Designing a minibinder for a Hydroidolina glutaredoxin domain

A phenylalanine in the short stretch between two cysteines marks the binding site on this target, a glutaredoxin domain-containing protein from Hydroidolina. From there the site runs across two loops to a helix bearing a proline and two adjacent glycines.

Target sequence: MGNTLTNTSTSSTHIDEKINTNCIVVYSTTVCGFCTKAKRLMDEMGLQYSVVEIDRLSPSEGGVVSRSLTEKTNMRTVPQIFINGNLIGGYSELIALQRTGNLLRRVAECDVNCSK

Starting binder, 89 residues: QSEHELNEMYEFWIWLLENAFYSEFENSEFIRRLYEEVESALRSRSLEAMRRIYRRYKRSGRLSKRMMSLLRMIVEFMREVEAMLEALQ

The two are predicted to dock like this:
Amino acid sequence: MGNTLTNTSTSSTHIDEKINTNCIVVYSTTVCGFCTKAKRLMDEMGLQYSVVEIDRLSPSEGGVVSRSLTEKTNMRTVPQIFINGNLIGGYSELIALQRTGNLLRRVAECDVNCSK
Amino acid sequence: QSEHELNEMYEFWIWLLENAFYSEFENSEFIRRLYEEVESALRSRSLEAMRRIYRRYKRSGRLSKRMMSLLRMIVEFMREVEAMLEALQ
């Protein structure tokens, strides 16, 4: 029954659900250098994050997720990083927040329903 | 439904390819050319073109294991599509 839904709305709903139930969500691929840098930065800072490796999904599922993400955010590239349900952008925006001390402040403001 | 899903899969591979290479485009004409060749093979849905690309770059030895694996997966995907289309005739 649930497997018959394959449209963009279904995938967009799952994106909304994930970003609103996890403090940090990273949409990523394993073959993207900036994705690796973003994850490494967060690892070095001791931050806990949820990651979706889009290239580890089936091609059909990956196509739906990548298109839905692009439509939601108007970004075609990864990484796409969400904190507390809000898109902050990619690696450039993440590092800018870190350099200004605003990254930890935003993480501290997360709804604690997110897994720590 | 089948053609829409197929188009979505091809667009996904192009998106993956772009995201695997875009950080290198300004610094490597070799990588930019590879991207353009593979994108063209995917958009034309030509398994023959993709196999030629794969063999040429494999012989060159200039790509990382990760990038060669990506190219191999694209070839395998396109082979499966061709088999599926033959089965529908």

Every structure here is predicted, and every binding outcome is inferred from those structures, with nothing measured.

The binder starts out using mainly helix 1. Its F12 lies against target I54, P59, G62 and G63, its W15 and N19 hydrogen-bond to the backbone of target R76 and V78, and its E8 and E18 form salt bridges with target R67 and R76. Each mutant is made from and compared with the current lead, initially this starting design.

What does I31→V do in binder helix 2? It is predicted to be tolerated, ranking about level with the current lead, and is not kept. Neither side chain makes steady contact with the target, so removing one carbon probably matters little to the interface.

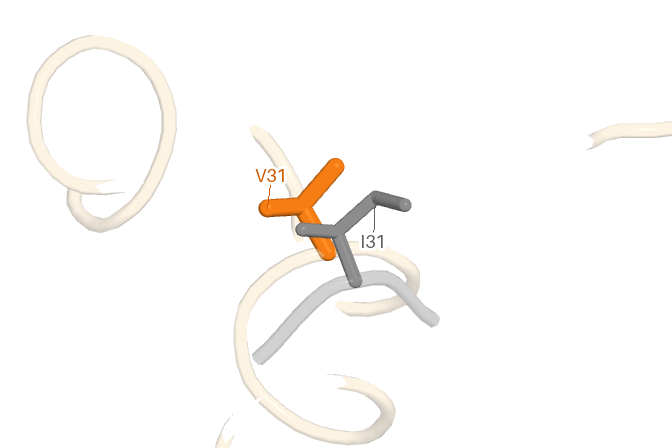
Binder I31→V, with the old side chain gray and the new one orange; target residues, blue in close-ups, are too distant to be drawn here. These views use one predicted model apiece and draw its polar contacts as dashes; only those that persist from model to model count as bonds in the text.

How does F12→I + R66→T fare? It ranks far lower and is dropped. Binder F12 had covered target I54, P59 and the glycine pair, while R66, in binder helix 4, only grazed target T30 and V31. The mutant cannot be placed reliably. Branched isoleucine may fit the glycine surface less well than a flat ring, though the replacements are not separated.

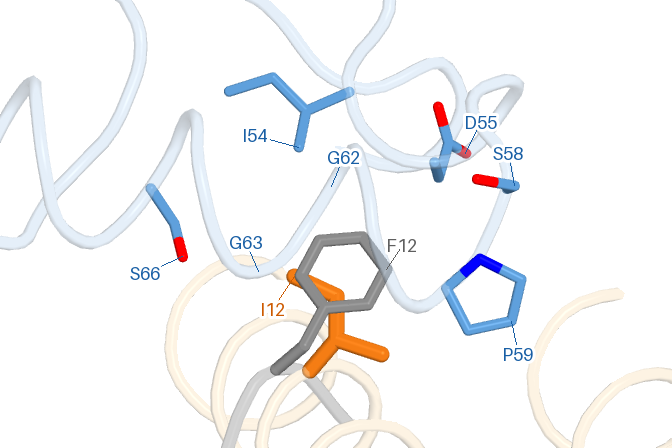
Binder F12→I with target I54, P59, G62 and G63.

What follows from M9→R + A20→V? The result is a large predicted loss, so the current lead stands. Binder M9 had rested on target P59, and A20 on target V31. Added charge or bulk could upset these nonpolar contacts, but the mutant gives no dependable model of the complex.

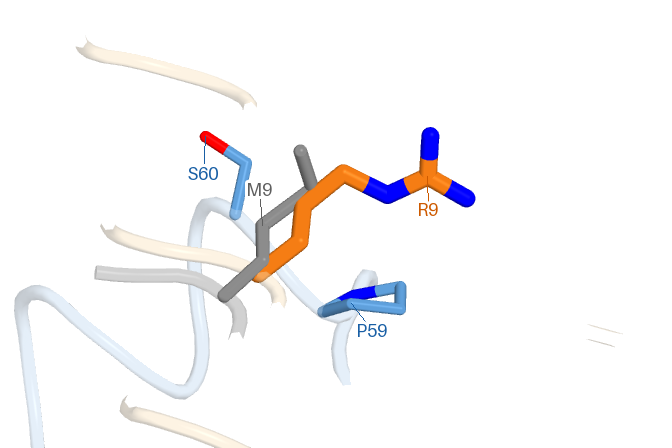
Binder M9→R with target P59 and S60.

Where does E18→A + N19→D rank? It is far inferior by the score and is discarded, with its position on the target uncertain. Alanine cannot keep the salt bridge to target R76. Aspartate lacks the amide hydrogens of asparagine, which may matter for bonding to the backbone of target V78.

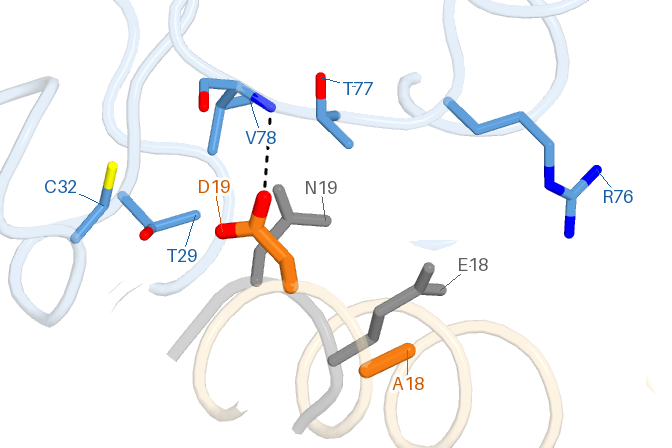
Binder E18→A + N19→D with target R76, T77 and V78.

What is the effect of E8→I? Predicted affinity rises, and this mutant becomes the current lead. A salt bridge with target R67 gives way to packing against target G63, V64 and R67, suggesting that nonpolar coverage is worth more here than the charge pair. Binder F77 also reaches target P59, while binder A20 loses its packing against target V31, and binder Y22 and S23 lose theirs against target F34.

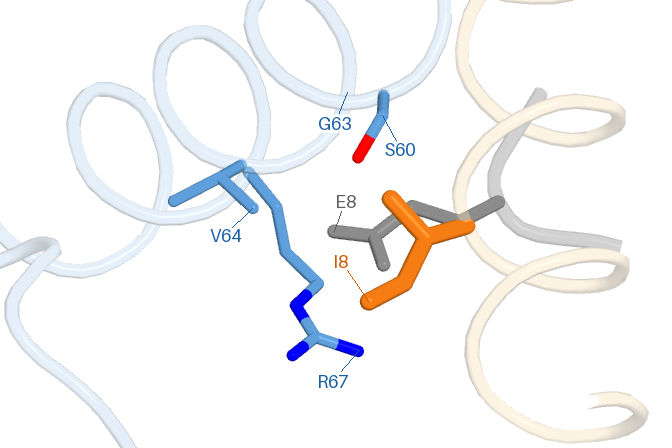
Binder E8→I with target G63, V64 and R67.

How does I8→V + F12→Y compare? It ranks lower and is not kept. The shorter valine only brushes target R67. Tyrosine retains the ring's contacts and adds a hydrogen bond to the backbone of target I54, but binder M9 and F77 leave target P59. Lost packing along this target helix may outweigh new contacts with target T29, V31 and F34.

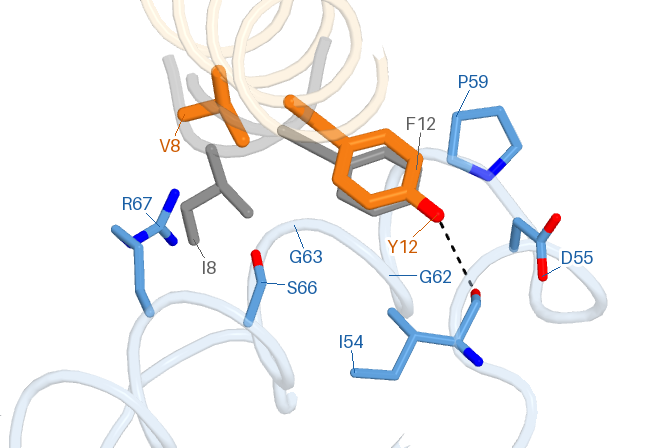
Binder I8→V + F12→Y with target I54, P59, G63 and R67.

What happens with W13→F + R66→A? The pair is predicted to be advantageous, and both join I8 in the current lead. Binder F13 settles against target P59, which tryptophan had hardly reached, and binder A66 keeps the contact with target V31 using a small, uncharged side chain. Either replacement could account for the gain.

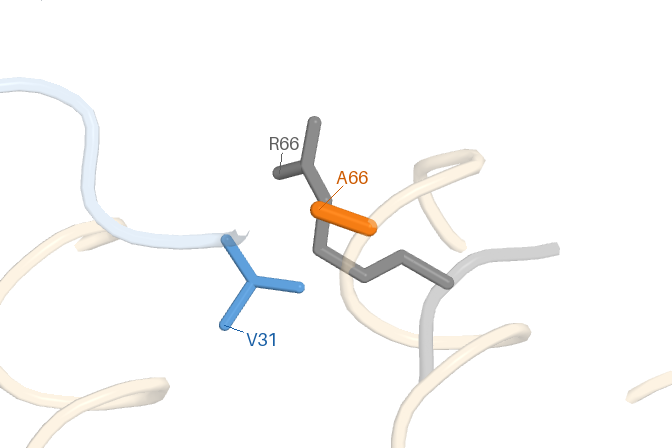
Binder R66→A with target V31.

What does N19→W bring? Predicted affinity falls sharply, and N19 stays. The asparagine had hydrogen-bonded to the backbone of both target R76 and V78. Tryptophan touches target V31, C32, T77 and V78 but makes neither bond, and binder W15 loses target T29. Broader packing apparently cannot substitute for the polar fit.

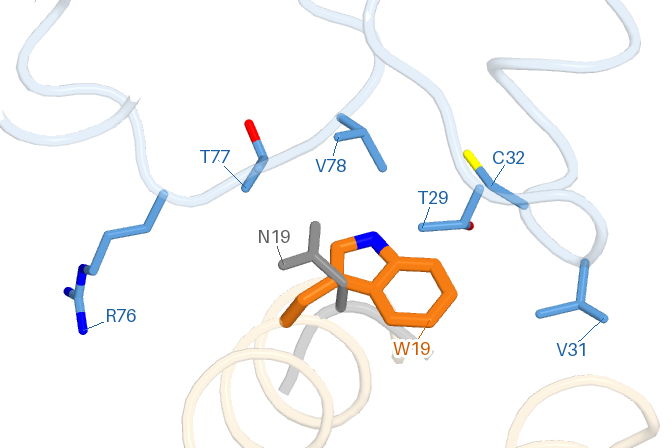
Binder N19→W with target V31, C32, R76, T77 and V78.

How does F12→Q + E80→I turn out? It is predicted to be highly damaging and is set aside. Glutamine hydrogen-bonds to target S66 and the backbone of G62, but gives up target I54 and P59. Binder N19 also loses its bond to target R76. Binder position 80 has no lasting target contact in either form, so removing the ring is the likelier cause.

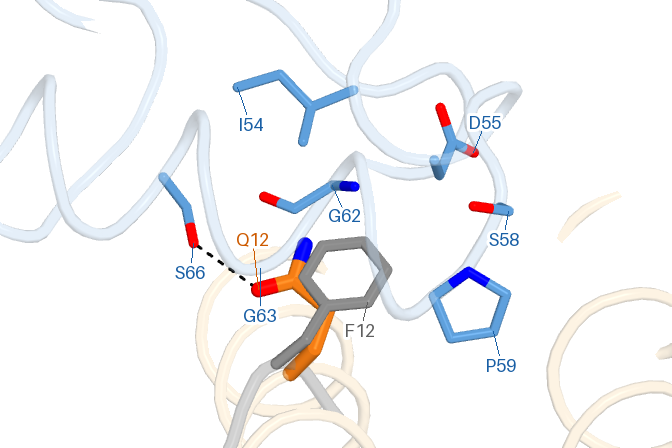
Binder F12→Q with target I54, P59, G62 and S66.

And what of F12→Q + S23→T? This mutant ranks far lower, leaving the current lead unchanged. Here glutamine keeps target P59 but still misses I54. Threonine preserves the serine's bond to the backbone of target G33 and adds packing against target C32 and F34, which again points toward binder position 12 without isolating it.

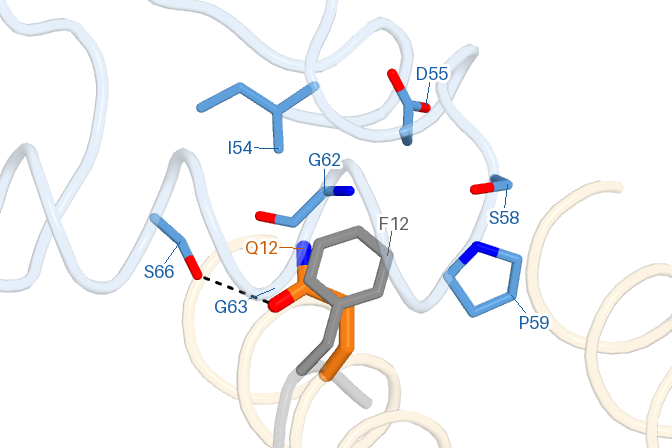
Binder F12→Q with target I54, P59, G62, G63 and S66.

What comes of F12→M + E18→N? There is a large predicted loss, and neither replacement is retained. Methionine covers the target's proline and glycines but touches target D55 in place of I54. Binder N18 no longer engages target R76, and a new salt bridge from binder E11 to target R67 does not appear to compensate. Both replacements may contribute.

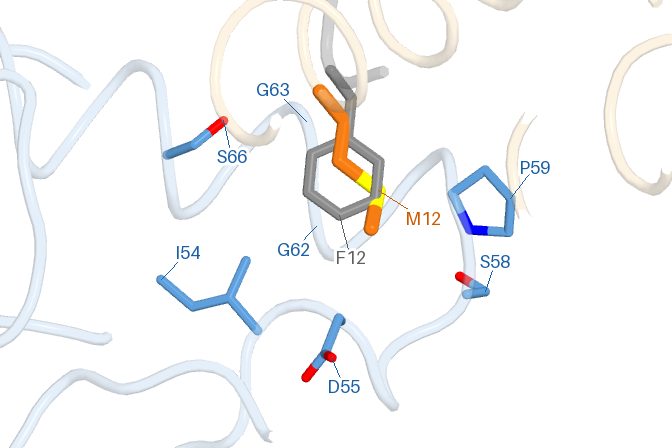
Binder F12→M with target I54, D55, P59, G62 and G63.

Where does N19→H stand? By the score it is far inferior, so it is dropped. Histidine lies against target C32 and V78 without the backbone bonds to target R76 and V78. Polarity alone seems insufficient: the loop probably needs the reach and geometry of asparagine's amide.

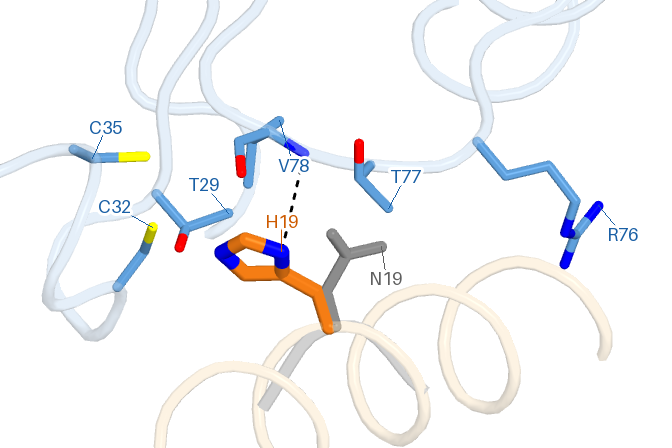
Binder N19→H with target C32, R76, T77 and V78.

What results from L16→Y + N19→P? Predicted affinity falls steeply, and the current lead holds. No trustworthy arrangement of the complex emerges. Proline removes the bonding amide and may distort binder helix 1, while tyrosine may crowd the place where leucine met target D55.

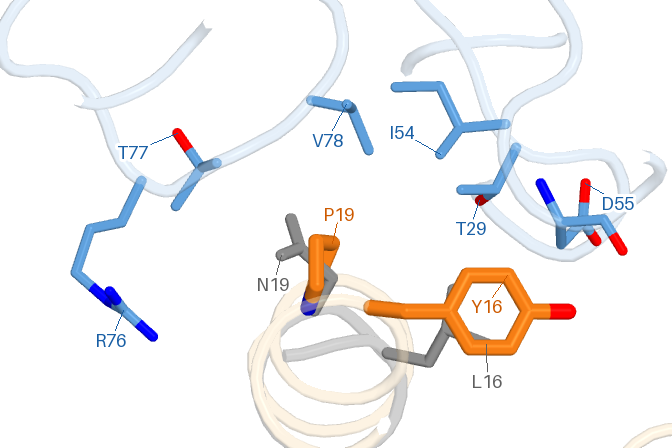
Binder L16→Y + N19→P, laid onto the earlier design's pose, with target T29, D55, R76 and V78.

How does I8→L + F13→L perform? It ranks far lower and is not carried forward. Binder L8 keeps target G63 and R67 and adds V64, whereas binder L13 loses target P59. That loss may matter, but with other contacts gained, the size of the drop is not well explained.

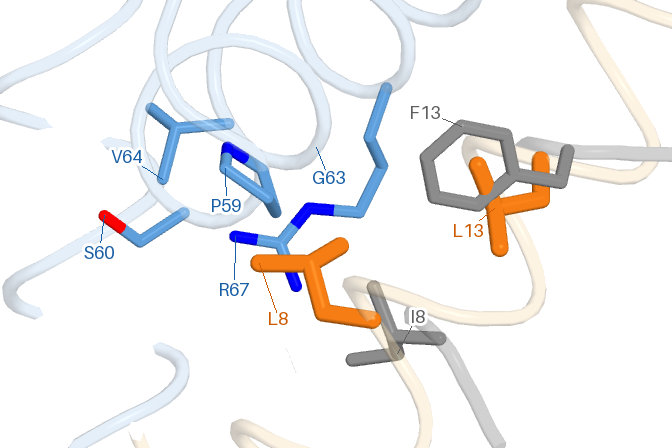
Binder I8→L + F13→L with target P59, G63, V64 and R67.

What is the outcome of W15→N + S23→Y? The pair is predicted to be severely damaging and is discarded. Asparagine keeps the bond to the backbone of target R76 but loses tryptophan's packing across target T29, I54, S66, R76 and V78. Tyrosine trades the bond to target G33 for contact with F34. Losing the broad indole ring is a plausible cause, though either replacement could contribute.

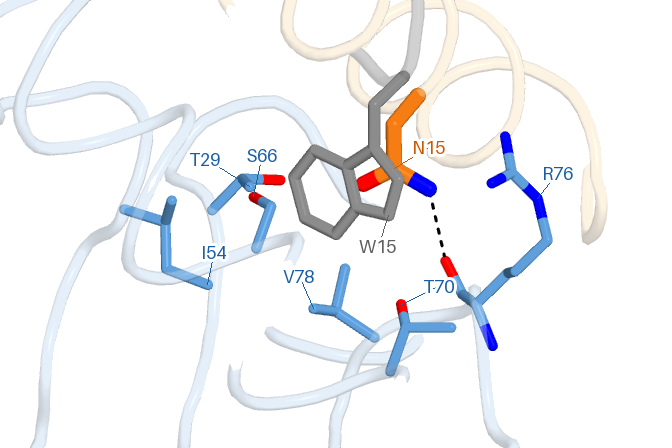
Binder W15→N with target T29, I54, S66, R76 and V78.

How does Y22→R + S69→K fare? It is superior by the score and becomes the current lead. Binder Y22 had touched only target T77; arginine also lies against target F34 and hydrogen-bonds to the backbone of V78. In binder helix 4, K69 bonds to target T30 and rests on V31, where serine had no steady contact. Long side chains with polar tips may suit both places, but the credit cannot be divided. Binder L16, A20 and S23 also regain target T29, V31 and F34, respectively.

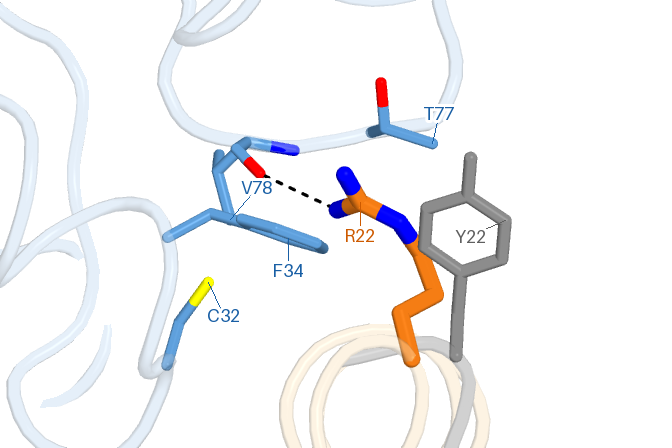
Binder Y22→R with target C32, F34, T77 and V78.

The best design overall carries E8→I + W13→F + Y22→R + R66→A + S69→K. It ranks far higher than the start, and its interface is predicted with confidence.

Final sequence: QSEHELNIMYEFFIWLLENAFRSEFENSEFIRRLYEEVESALRSRSLEAMRRIYRRYKRSGRLSKAMMKLLRMIVEFMREVEAMLEALQ

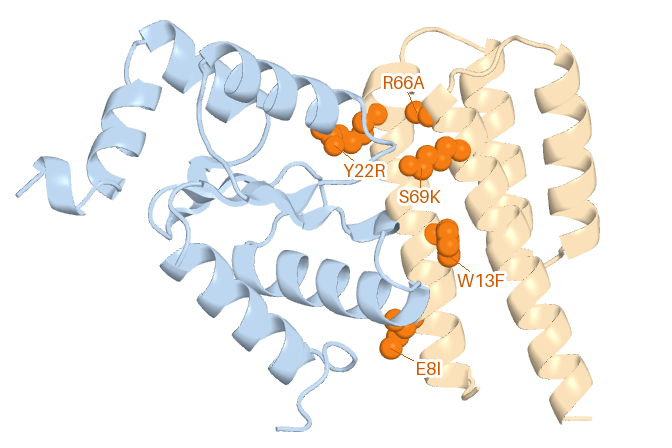
The whole final complex, with the target pale blue, the binder pale orange and side chains that differ from the start as orange spheres.

The predictions favor a binder whose helix 1 covers the target surface from P59 to R67 with nonpolar side chains: isoleucine at binder position 8 and phenylalanine at 12 and 13. Along the target's R76 to V78 loop, they favor tryptophan at binder position 15 for broad packing, asparagine at 19 for backbone hydrogen bonds, and possibly glutamate at 18 for a salt bridge. Near target T30, V31 and F34, they favor long basic side chains at binder positions 22 and 69, with alanine accommodated at 66.

The evidence is cleanest for binder I8 and N19, where single replacements isolate the effect; the other preferences rest on pairs. The predictions argue against rings at binder position 19 and, less directly, against replacing F12 or shrinking I8, F13 or W15, even when the mutant gains contacts elsewhere.